User: How does a small helical binder engage a surface where aromatic rings, which favor burial, lie among charged and polar groups that need water or a partner? The target is RNA 2',3'-cyclic phosphodiesterase.

Target sequence: MRLFVAVYPPAAAVADLTAQVARLRIGRMATSGTDVRLADPADAHLTLAFLGEVDAGRLTDVESALGIAAETFRGGRAGSPVLRLGGGGSFGQGRFTVLWVDVRGEVDALGVLARLVRIGLRRGRLPHDEKPFRPHLTIARPGDRVDGADVAADREALHDYLGPPWPATELVLVRSHQGPRPTHDRLAAWPI

Starting binder: MITYEDARSLVRFMIEFADSFGPNERKYRKVLRVYRRLERDRGSRRLIEEFFEALEEFVDLFFF

Folding the sequences together gives this model.
């Protein structure tokens, strides 16, 4: 099973972001029928850890590690961390172009949660990525359909974007199904 | 076609912001290893293809 761990912005935050994306050059191109590969709003998420391929027989071990991480996190603070989507970035050129929105607010608290998750996975001898925790939400992978000037203009517009505040209330275990249009199944959630 | 100069531009950005990309991450390191081989044989179509396969795997992980 291909697994990852995430936080999902609530519907109001996703709607605010979707309105901002619609005002971008890439959003206008999508409205005009260009396939710029915008992220599906229903799948909008902040990845905390990527496990990769995990044997189905280890799923209970994953759930146990995440439950302990969530409980430890809740026990260490008063209330859920408050976040906002805001800021923007881009990487690459041509077919490797990626555009994302950054995260603002109590980002350090989100970093503590991501660290607790990785500690639990390591103690359980479960696979996980070793990239630094840089929370972001991927908006699009437009490929060769968008030139660099349009991506740069949209990155600058996202630089000034700041969405509504929202509490991050759940740690979510997700299964990813690979393919040209990947799909995600939310397997379990824990209060945070 | 993707060229050596395209690969060089991407790698310079990855090195400049290495702390943001995770210099200890296996897929990050693989991109840089293939790029160093490509630097020594800039016209190699095989190494260019190998570089962009490694880059695609890194991009899929990092921006997931």
């Amino acid at each position: 099973m291909r697994l990852f761990v995430a936080v999902y912005p609530p519907a109001a935050a996703v709607a605010d972001l979707t309105a901002q994306v619609a005002r971008l050059r890439i959003g206008r191109m999508a409205t005009s029928g260009t396939d710029v590969r915008l992220a599906d709003p229903a799948d909008a998420h902040l990845t905390l850890a990527f496990l990769g391929e995990v044997d189905a027989g280890r799923l209970t071990d994953v759930e146990s590690a995440l439950g302990i991480a969530a409980e430890t996190f809740r026990g260490g603070r008063a209330g859920s961390p408050v976040l906002r989507l805001g800021g923007g970035g881009s990487f690459g050129q041509g077919r490797f172009t990626v555009l994302w929105v950054d995260v603002r607010g109590e980002v350090d608290a989100l970093g503590v949660l991501a660290r607790l998750v990785r500690i639990g996975l390591r103690r359980g001898r479960l696979p996980h990525d070793e990239k630094p925790f840089r929370p972001h939400l991927t908006i699009a992978r437009p490929g060769d359909r968008v030139d660099g000037a349009d991506v740069a203009a949209d990155r600058e517009a996202l630089h000034d974007y700041l969405g509504p505040p929202w509490p991050a209330t759940e740690l979510v275990l997700v299964r990813s199904h690979q393919g040209p249009r990947p799909t995600h199944d939310r397997l379990a959630a824990w209060p945070i | 076609m993707i060229t050596y100069e395209d690969a060089r531009s991407l790698v310079r950005f990855m090195i400049e912001f290495a702390d943001s990309f995770g210099p200890n991450e296996r897929k990050y390191r693989k991109v840089l290893r293939v790029y160093r081989r490509l630097e020594r044989d800039r016209g190699s179509r095989r190494l260019i293809e190998e570089f962009f396969e490694a880059l695609e795997e890194f991009v899929d992980l990092f921006f997931f």

Model: It has to cover the rings without stranding the polar groups. In the starting design, helices 1 and 3 lie against the target's Phe91 and Phe96, while the binder's tail reaches target Phe4, Phe50 and Trp100. All structures and outcomes here are computed predictions, untested by experiment.

User: Should I prioritize a binder variant with phenylalanine 17 to methionine and leucine 61 to phenylalanine?

Model: Yes, predicted binding rises greatly, making this the running best. In helix 1, Phe17 has no steady partner, whereas Met17 reaches target Trp100. In helix 3, Leu61 touches target Phe50 and forms a backbone hydrogen bond to Lys131; Phe61 gives up that bond but lies against target Phe50, Asp129 and Lys131. Both replacements plausibly improve the fit, though their shares cannot be separated.

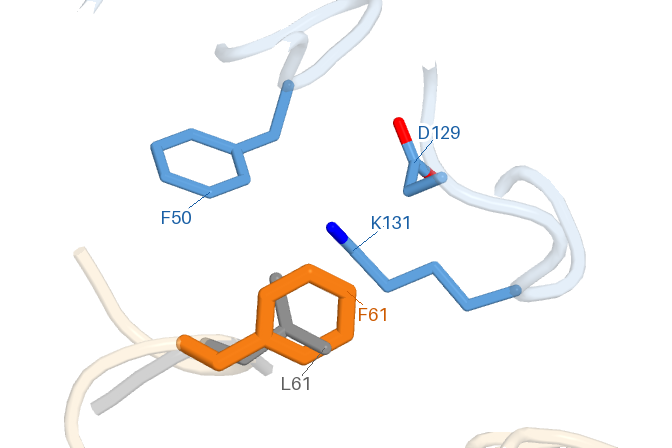
Leucine 61 to phenylalanine, with the old side chain gray, the new one orange, and target Phe50, Asp129 and Lys131 blue. In every panel, a dashed line is a polar contact in that particular model; only those that persist from model to model count as bonds in the text.

User: Can phenylalanine 52 to glutamate be regarded as beneficial for engaging the target?

Model: Yes, it is predicted to be beneficial. Phe52 in helix 3 rests on target Phe96. Glu52 keeps that contact and adds a salt bridge to target Arg95, so it probably suits a spot where a ring adjoins a positive charge. Binder Asp6 also gains a hydrogen bond to target Gln93. This variant becomes the running best.

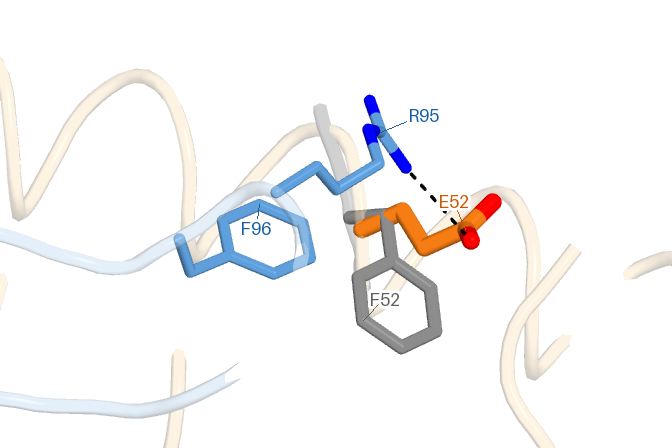
Phenylalanine 52 to glutamate, beside target Arg95 and Phe96.

User: State how leucine 10 to serine with glutamate 52 to aspartate alters the interaction.

Model: The modelled interaction is greatly diminished, so neither is kept. Leu10 in helix 1 covers target Gly92, Gln93 and Phe96, while the small, polar serine only grazes that region. Asp52 retains the salt bridge to target Arg95, which suggests that lost packing at position 10 is the larger problem, without proving it.

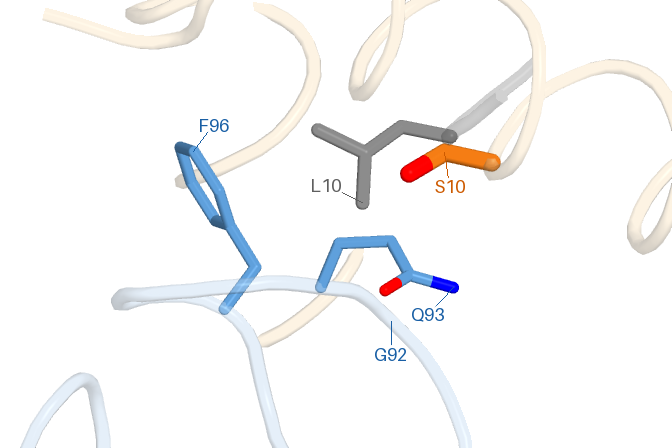
Leucine 10 to serine, near target Gly92, Gln93 and Phe96.

User: What do glutamate 52 to histidine and phenylalanine 64 to methionine do to affinity?

Model: They sharply reduce predicted affinity, and the running best stands. His52 still touches target Phe96 but loses the salt bridge to Arg95. At the binder's tip, Met64 keeps the backbone hydrogen bond to target Thr47 and contact with Phe50, but leaves Phe4 and Ser176. Either loss could contribute.

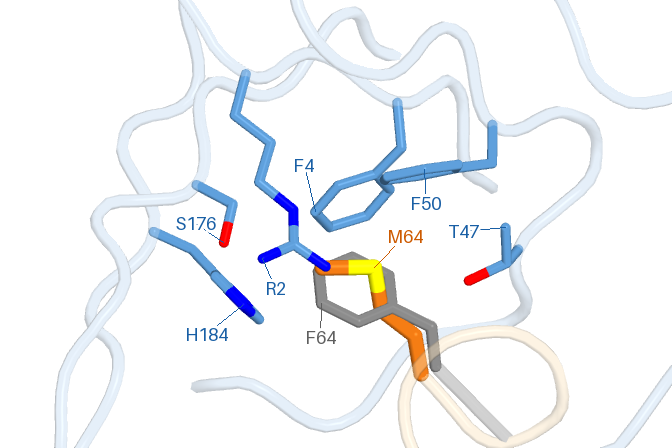
Phenylalanine 64 to methionine, among target Phe4, Thr47, Phe50 and Ser176.

User: What is the effect of serine 9 to glycine with phenylalanine 64 to proline?

Model: Negative, by prediction, so both are dropped. Binder position 9 hardly reaches target Gln93 either way. Pro64 loses the ring's packing and the backbone hydrogen bond to target Thr47, and binder Phe63 loses its own to target Thr138. Proline may distort the tail, though glycine could also loosen helix 1.

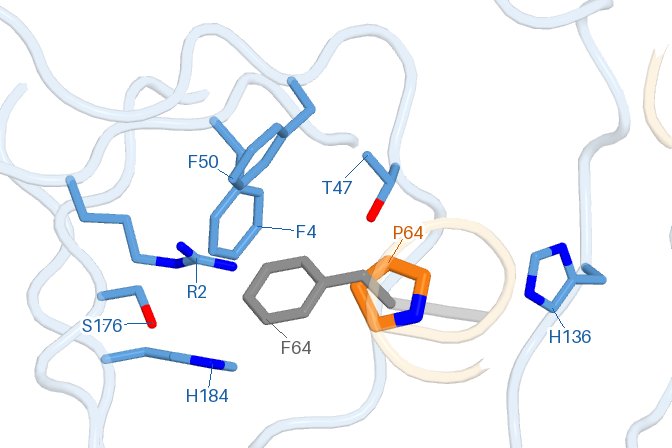
Phenylalanine 64 to proline, near target Phe4, Thr47 and Phe50.

User: Should I prioritize leucine 55 to isoleucine when choosing binders to make?

Model: There is no particular reason to; expected binding is about unchanged, and leucine stays. Both side chains rest on target Phe96 from helix 3, so this contact seems to accept either branching pattern. New contacts from binder Phe62 and Phe63 to target Arg134 bring no evident advantage.

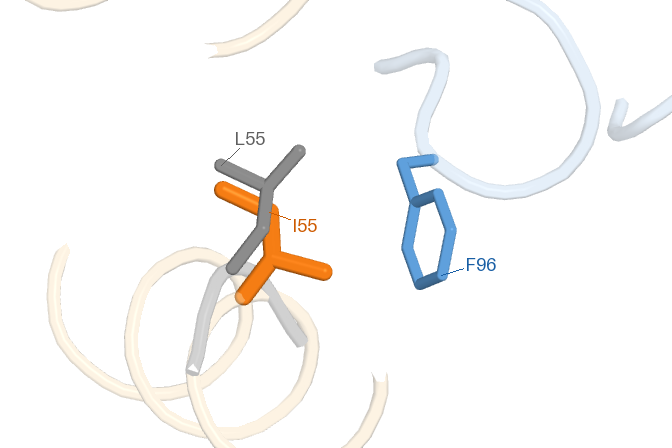
Leucine 55 to isoleucine, against target Phe96.

User: Can phenylalanine 58 to tyrosine with valine 59 to alanine be considered beneficial?

Model: No, the pair is predicted to be highly detrimental and is discarded. In the running best, both helix 3 residues lean on target Phe91. The variant cannot be placed on the target reliably, so its contacts are unknown. Adding a hydroxyl while shrinking the neighboring side chain might disrupt this hydrophobic cluster.

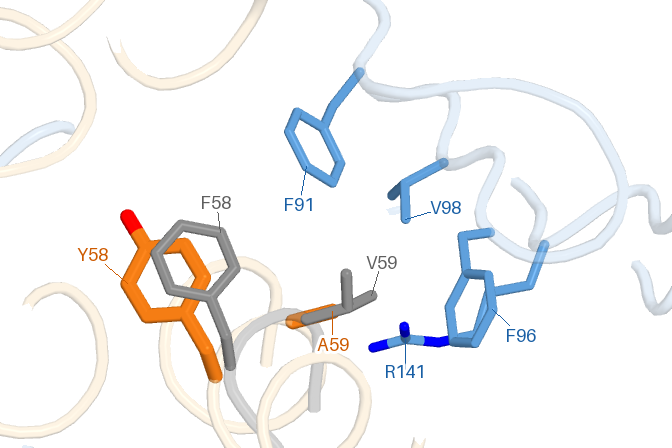
Phenylalanine 58 to tyrosine and valine 59 to alanine, with target Phe91, Phe96, Val98 and Arg141.

User: State how phenylalanine 64 to glutamate alters the interaction.

Model: It leaves the computed strength essentially unaltered, so Phe64 remains. The ring's contacts with target Phe4 and Phe50 disappear, as does the backbone bond to Thr47. Glu64 instead forms a salt bridge with target Arg2 and a hydrogen bond to Ser176. Polar interactions apparently compensate, because this corner offers charge as well as aromatic surface.

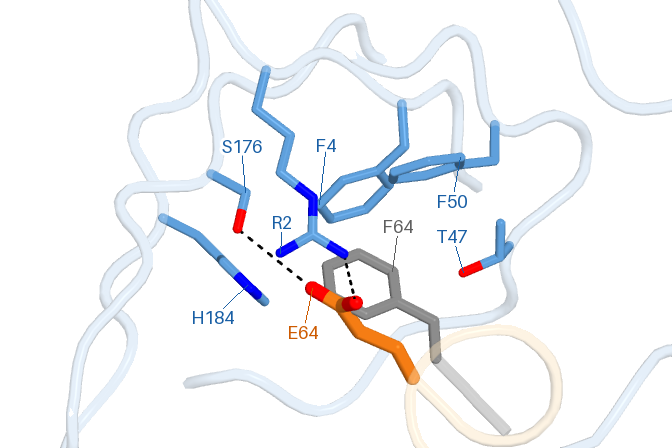
Phenylalanine 64 to glutamate, among target Arg2, Phe4, Phe50 and Ser176.

User: What does phenylalanine 63 to leucine do to affinity?

Model: It reduces predicted affinity greatly and is not kept. Phe63 in the tail nestles among target Phe91, Val98 and Trp100. Of these, leucine reaches only Val98, although its backbone still bonds to target Thr138 and now to His136. Since this replacement comes alone, it suggests that the ring's breadth supplies something backbone bonds cannot replace.

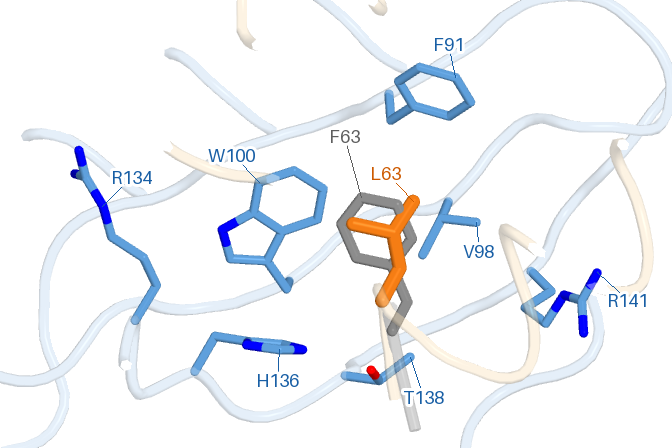
Phenylalanine 63 to leucine, beside target Phe91, Val98 and Trp100.

User: How do aspartate 60 to alanine and phenylalanine 64 to leucine affect binding?

Model: Neutrally, as modelled, and the running best holds. Ala60 in helix 3 forfeits the salt bridge to target Arg141, while Leu64 preserves contact with target Phe4 and Phe50 and the backbone bond to Thr47. The bridge looks dispensable here, though new packing, including binder Val59 against target Arg141, may mask a cost.

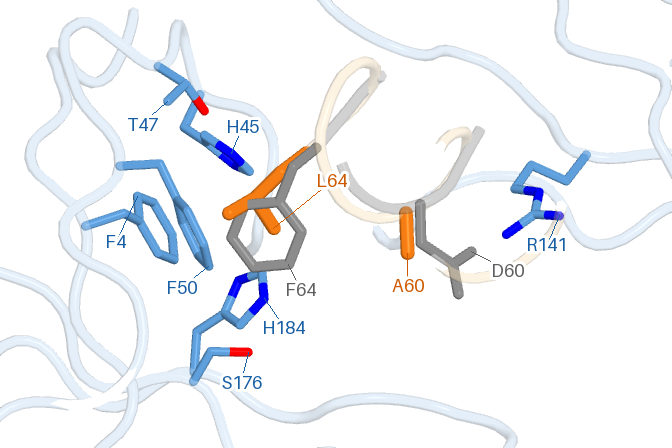
Aspartate 60 to alanine and phenylalanine 64 to leucine, with target Phe4, Phe50 and Arg141.

User: Should I prioritize methionine 14 to phenylalanine with phenylalanine 61 to arginine?

Model: No, set them aside; predicted binding falls steeply. Position 14 in helix 1 touches target Phe91 with either side chain. Arg61 keeps contact with target Phe50 and gains a salt bridge to Asp129, but also brings its positive charge near target Arg2. Repulsion there, or crowding by Phe14, could outweigh the new bridge.

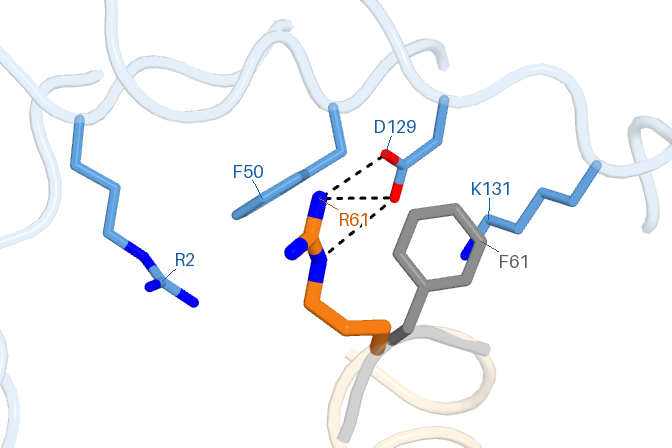
Phenylalanine 61 to arginine, among target Arg2, Phe50, Asp129 and Lys131.

User: Can valine 59 to isoleucine with phenylalanine 64 to histidine be regarded as beneficial?

Model: No, the pair is inconsequential in the prediction and is not carried forward. Ile59 keeps valine's contact with target Phe91 and extends to Phe96 and Arg141. His64 lies against target Phe4 and Phe50 much as phenylalanine does. Touching more of the target does not necessarily improve a design.

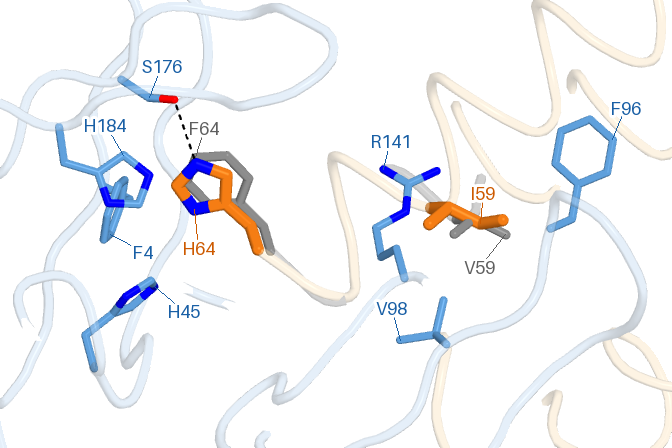
Valine 59 to isoleucine and phenylalanine 64 to histidine, with target Phe4, Phe96 and Arg141.

User: State how aspartate 6 to histidine alters the interaction.

Model: The predicted interaction is much diminished, so Asp6 stays. His6 still hydrogen-bonds to target Gln93 and also presses against it, so its own contacts do not explain the drop. However, binder Leu10 loses target Gln93 and Phe96, and binder Phe13 loses target Gly92. The bulkier residue may shift helix 1 along this target loop.

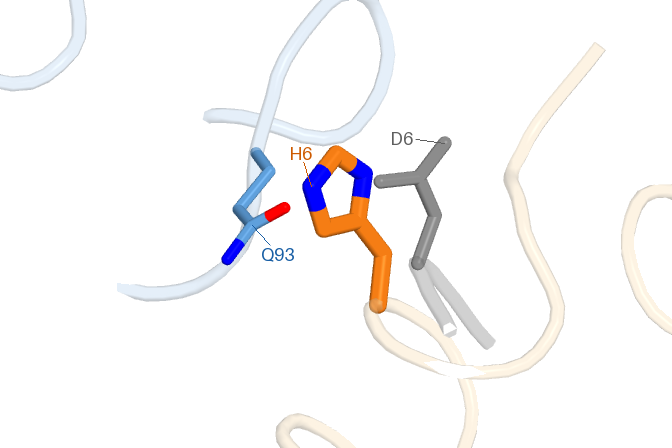
Aspartate 6 to histidine, beside target Gln93.

User: What do phenylalanine 13 to serine and serine 20 to glutamine do to affinity?

Model: They leave expected affinity about where it is, and neither is adopted. Phe13 in helix 1 covers target Phe91 and Gly92, whereas Ser13 merely brushes Phe91. Gln20 settles against target Arg134, which Ser20 scarcely reaches, and binder Ser9 gains a hydrogen bond to target Gln93. Either the ring matters little or these gains offset its loss.

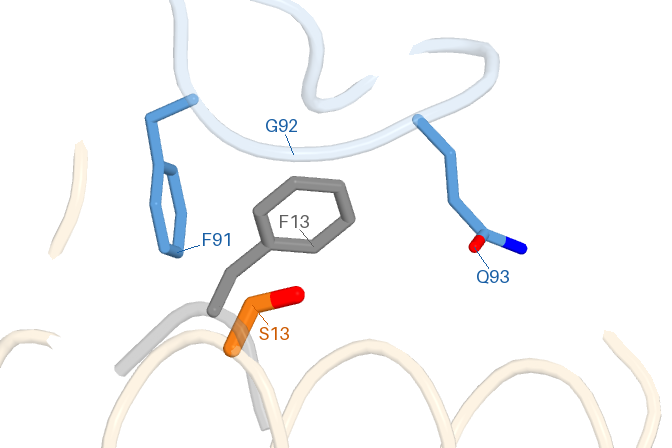
Phenylalanine 13 to serine, near target Phe91, Gly92 and Gln93.

User: What is the effect of phenylalanine 58 to isoleucine with aspartate 60 to glutamine?

Model: Negative, and strongly so in the prediction; the running best is unchanged. Ile58 loses the ring's contact with target Phe91, and Gln60 loses the salt bridge to target Arg141. Because the earlier Ala60 variant tolerates losing that bridge, position 58 is the likelier cause, though it is not isolated.

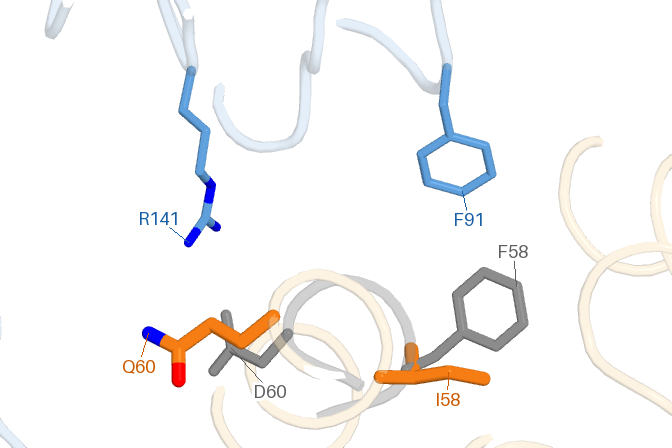
Phenylalanine 58 to isoleucine and aspartate 60 to glutamine, with target Phe91 and Arg141.

User: Should I prioritize aspartate 60 to glutamate with phenylalanine 64 to glutamine?

Model: Not particularly; computed binding is about the same, so neither is retained. Despite keeping the charge, Glu60 only skims target Arg141. Gln64 gives up the aromatic packing but holds the backbone bond to target Thr47. Both binder positions again appear fairly permissive.

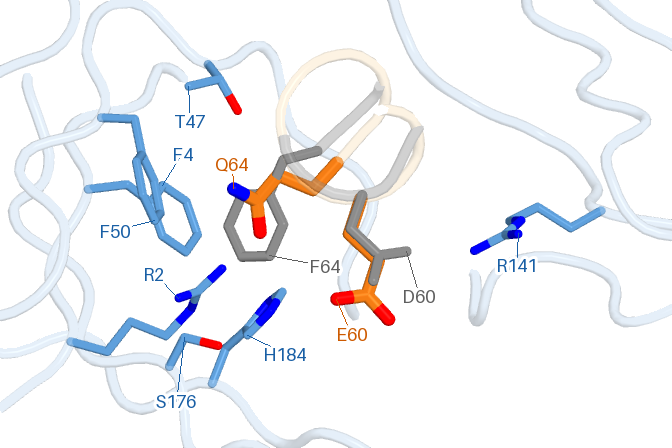
Aspartate 60 to glutamate and phenylalanine 64 to glutamine, with target Phe4, Thr47, Phe50 and Arg141.

User: Can phenylalanine 64 to histidine alone be regarded as beneficial?

Model: No, it is predicted to be inconsequential, and Phe64 stays. Histidine preserves contact with target Phe4 and Phe50 and the backbone bond to Thr47, so a smaller, more polar ring seems adequate. This also suggests that Ile59 makes little difference in the earlier pairing.

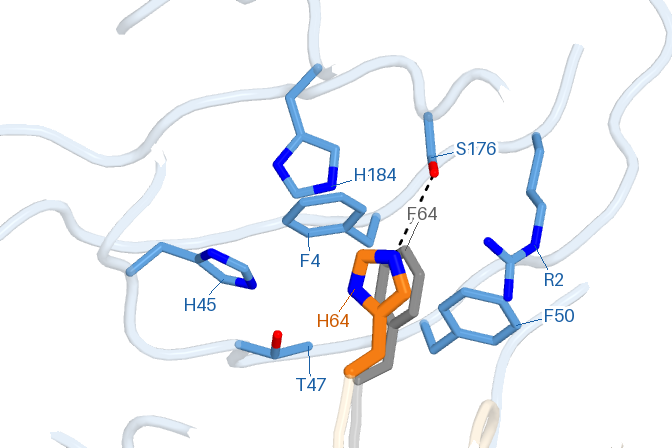
Phenylalanine 64 to histidine, among target Phe4, Thr47 and Phe50.

User: State how phenylalanine 13 to glutamine with phenylalanine 62 to tyrosine alters the interaction.

Model: The modelled interaction is enhanced, giving a new running best. Gln13 covers target Phe91 and Gly92 as the ring does, and adds a hydrogen bond to the Gly92 backbone. Binder Ser9 also bonds to target Gln93. Tyr62 in helix 3, like Phe62, rests against target Lys131. Glutamine's reach and polar tip offer a plausible explanation, but tyrosine may contribute too.

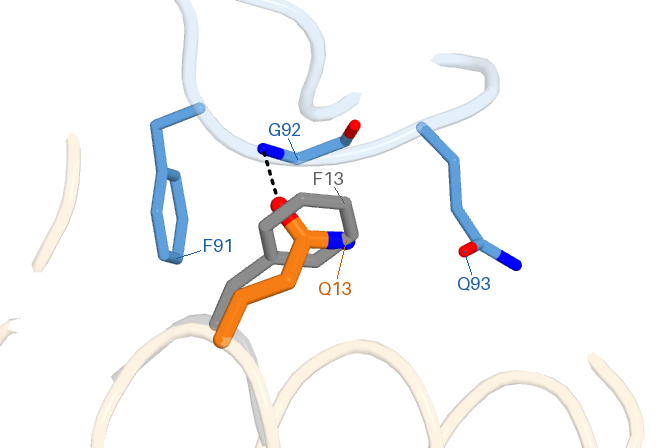
Phenylalanine 13 to glutamine, beside target Phe91, Gly92 and Gln93.

User: Which design is best overall?

Model: That last variant, which carries Gln13, Met17, Glu52, Phe61 and Tyr62. It is predicted to bind far better than the start, and its interface is modelled with confidence.

Final binder: MITYEDARSLVRQMIEMADSFGPNERKYRKVLRVYRRLERDRGSRRLIEEFEEALEEFVDFYFF

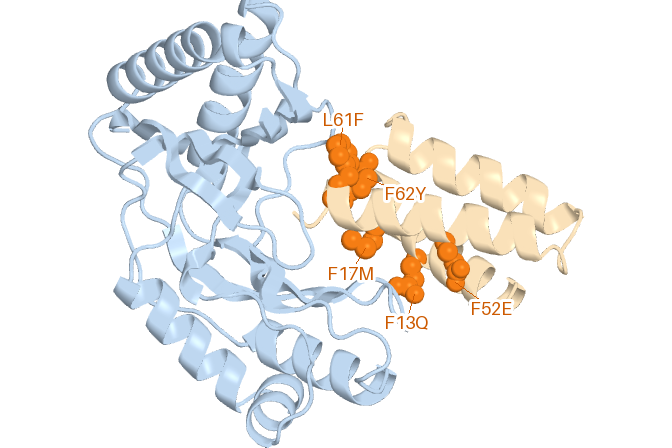
The whole final complex, with the target pale blue, the binder pale orange, and side chains that differ from the start as orange spheres.

User: What does this target want from a binder?

Model: The predictions favor a hydrophobic center with well-placed polar partners around it. The clearest requirement is a broad ring at binder position 63, against target Phe91, Val98 and Trp100. Paired replacements also support binder Phe58 and Val59 on target Phe91, Leu10 against the target loop around Gln93, Met17 on target Trp100, and Phe61 on target Phe50.

Around that center, they favor binder Glu52 beside target Arg95, Asp6 beside target Gln93, and Gln13 bonding to the target backbone, the last seen only together with Tyr62. Binder positions 55, 60 and 64 allow some latitude, with 64 accepting histidine or glutamate as a lone replacement.

The predictions argue against leucine at binder position 63 and histidine at 6. Less certainly, since these changes come in pairs, they disfavor shrinking positions 10, 58 or 59, removing the negative charge at 52, placing a positive charge near target Arg2, and putting proline where the tail's backbone bonds to the target.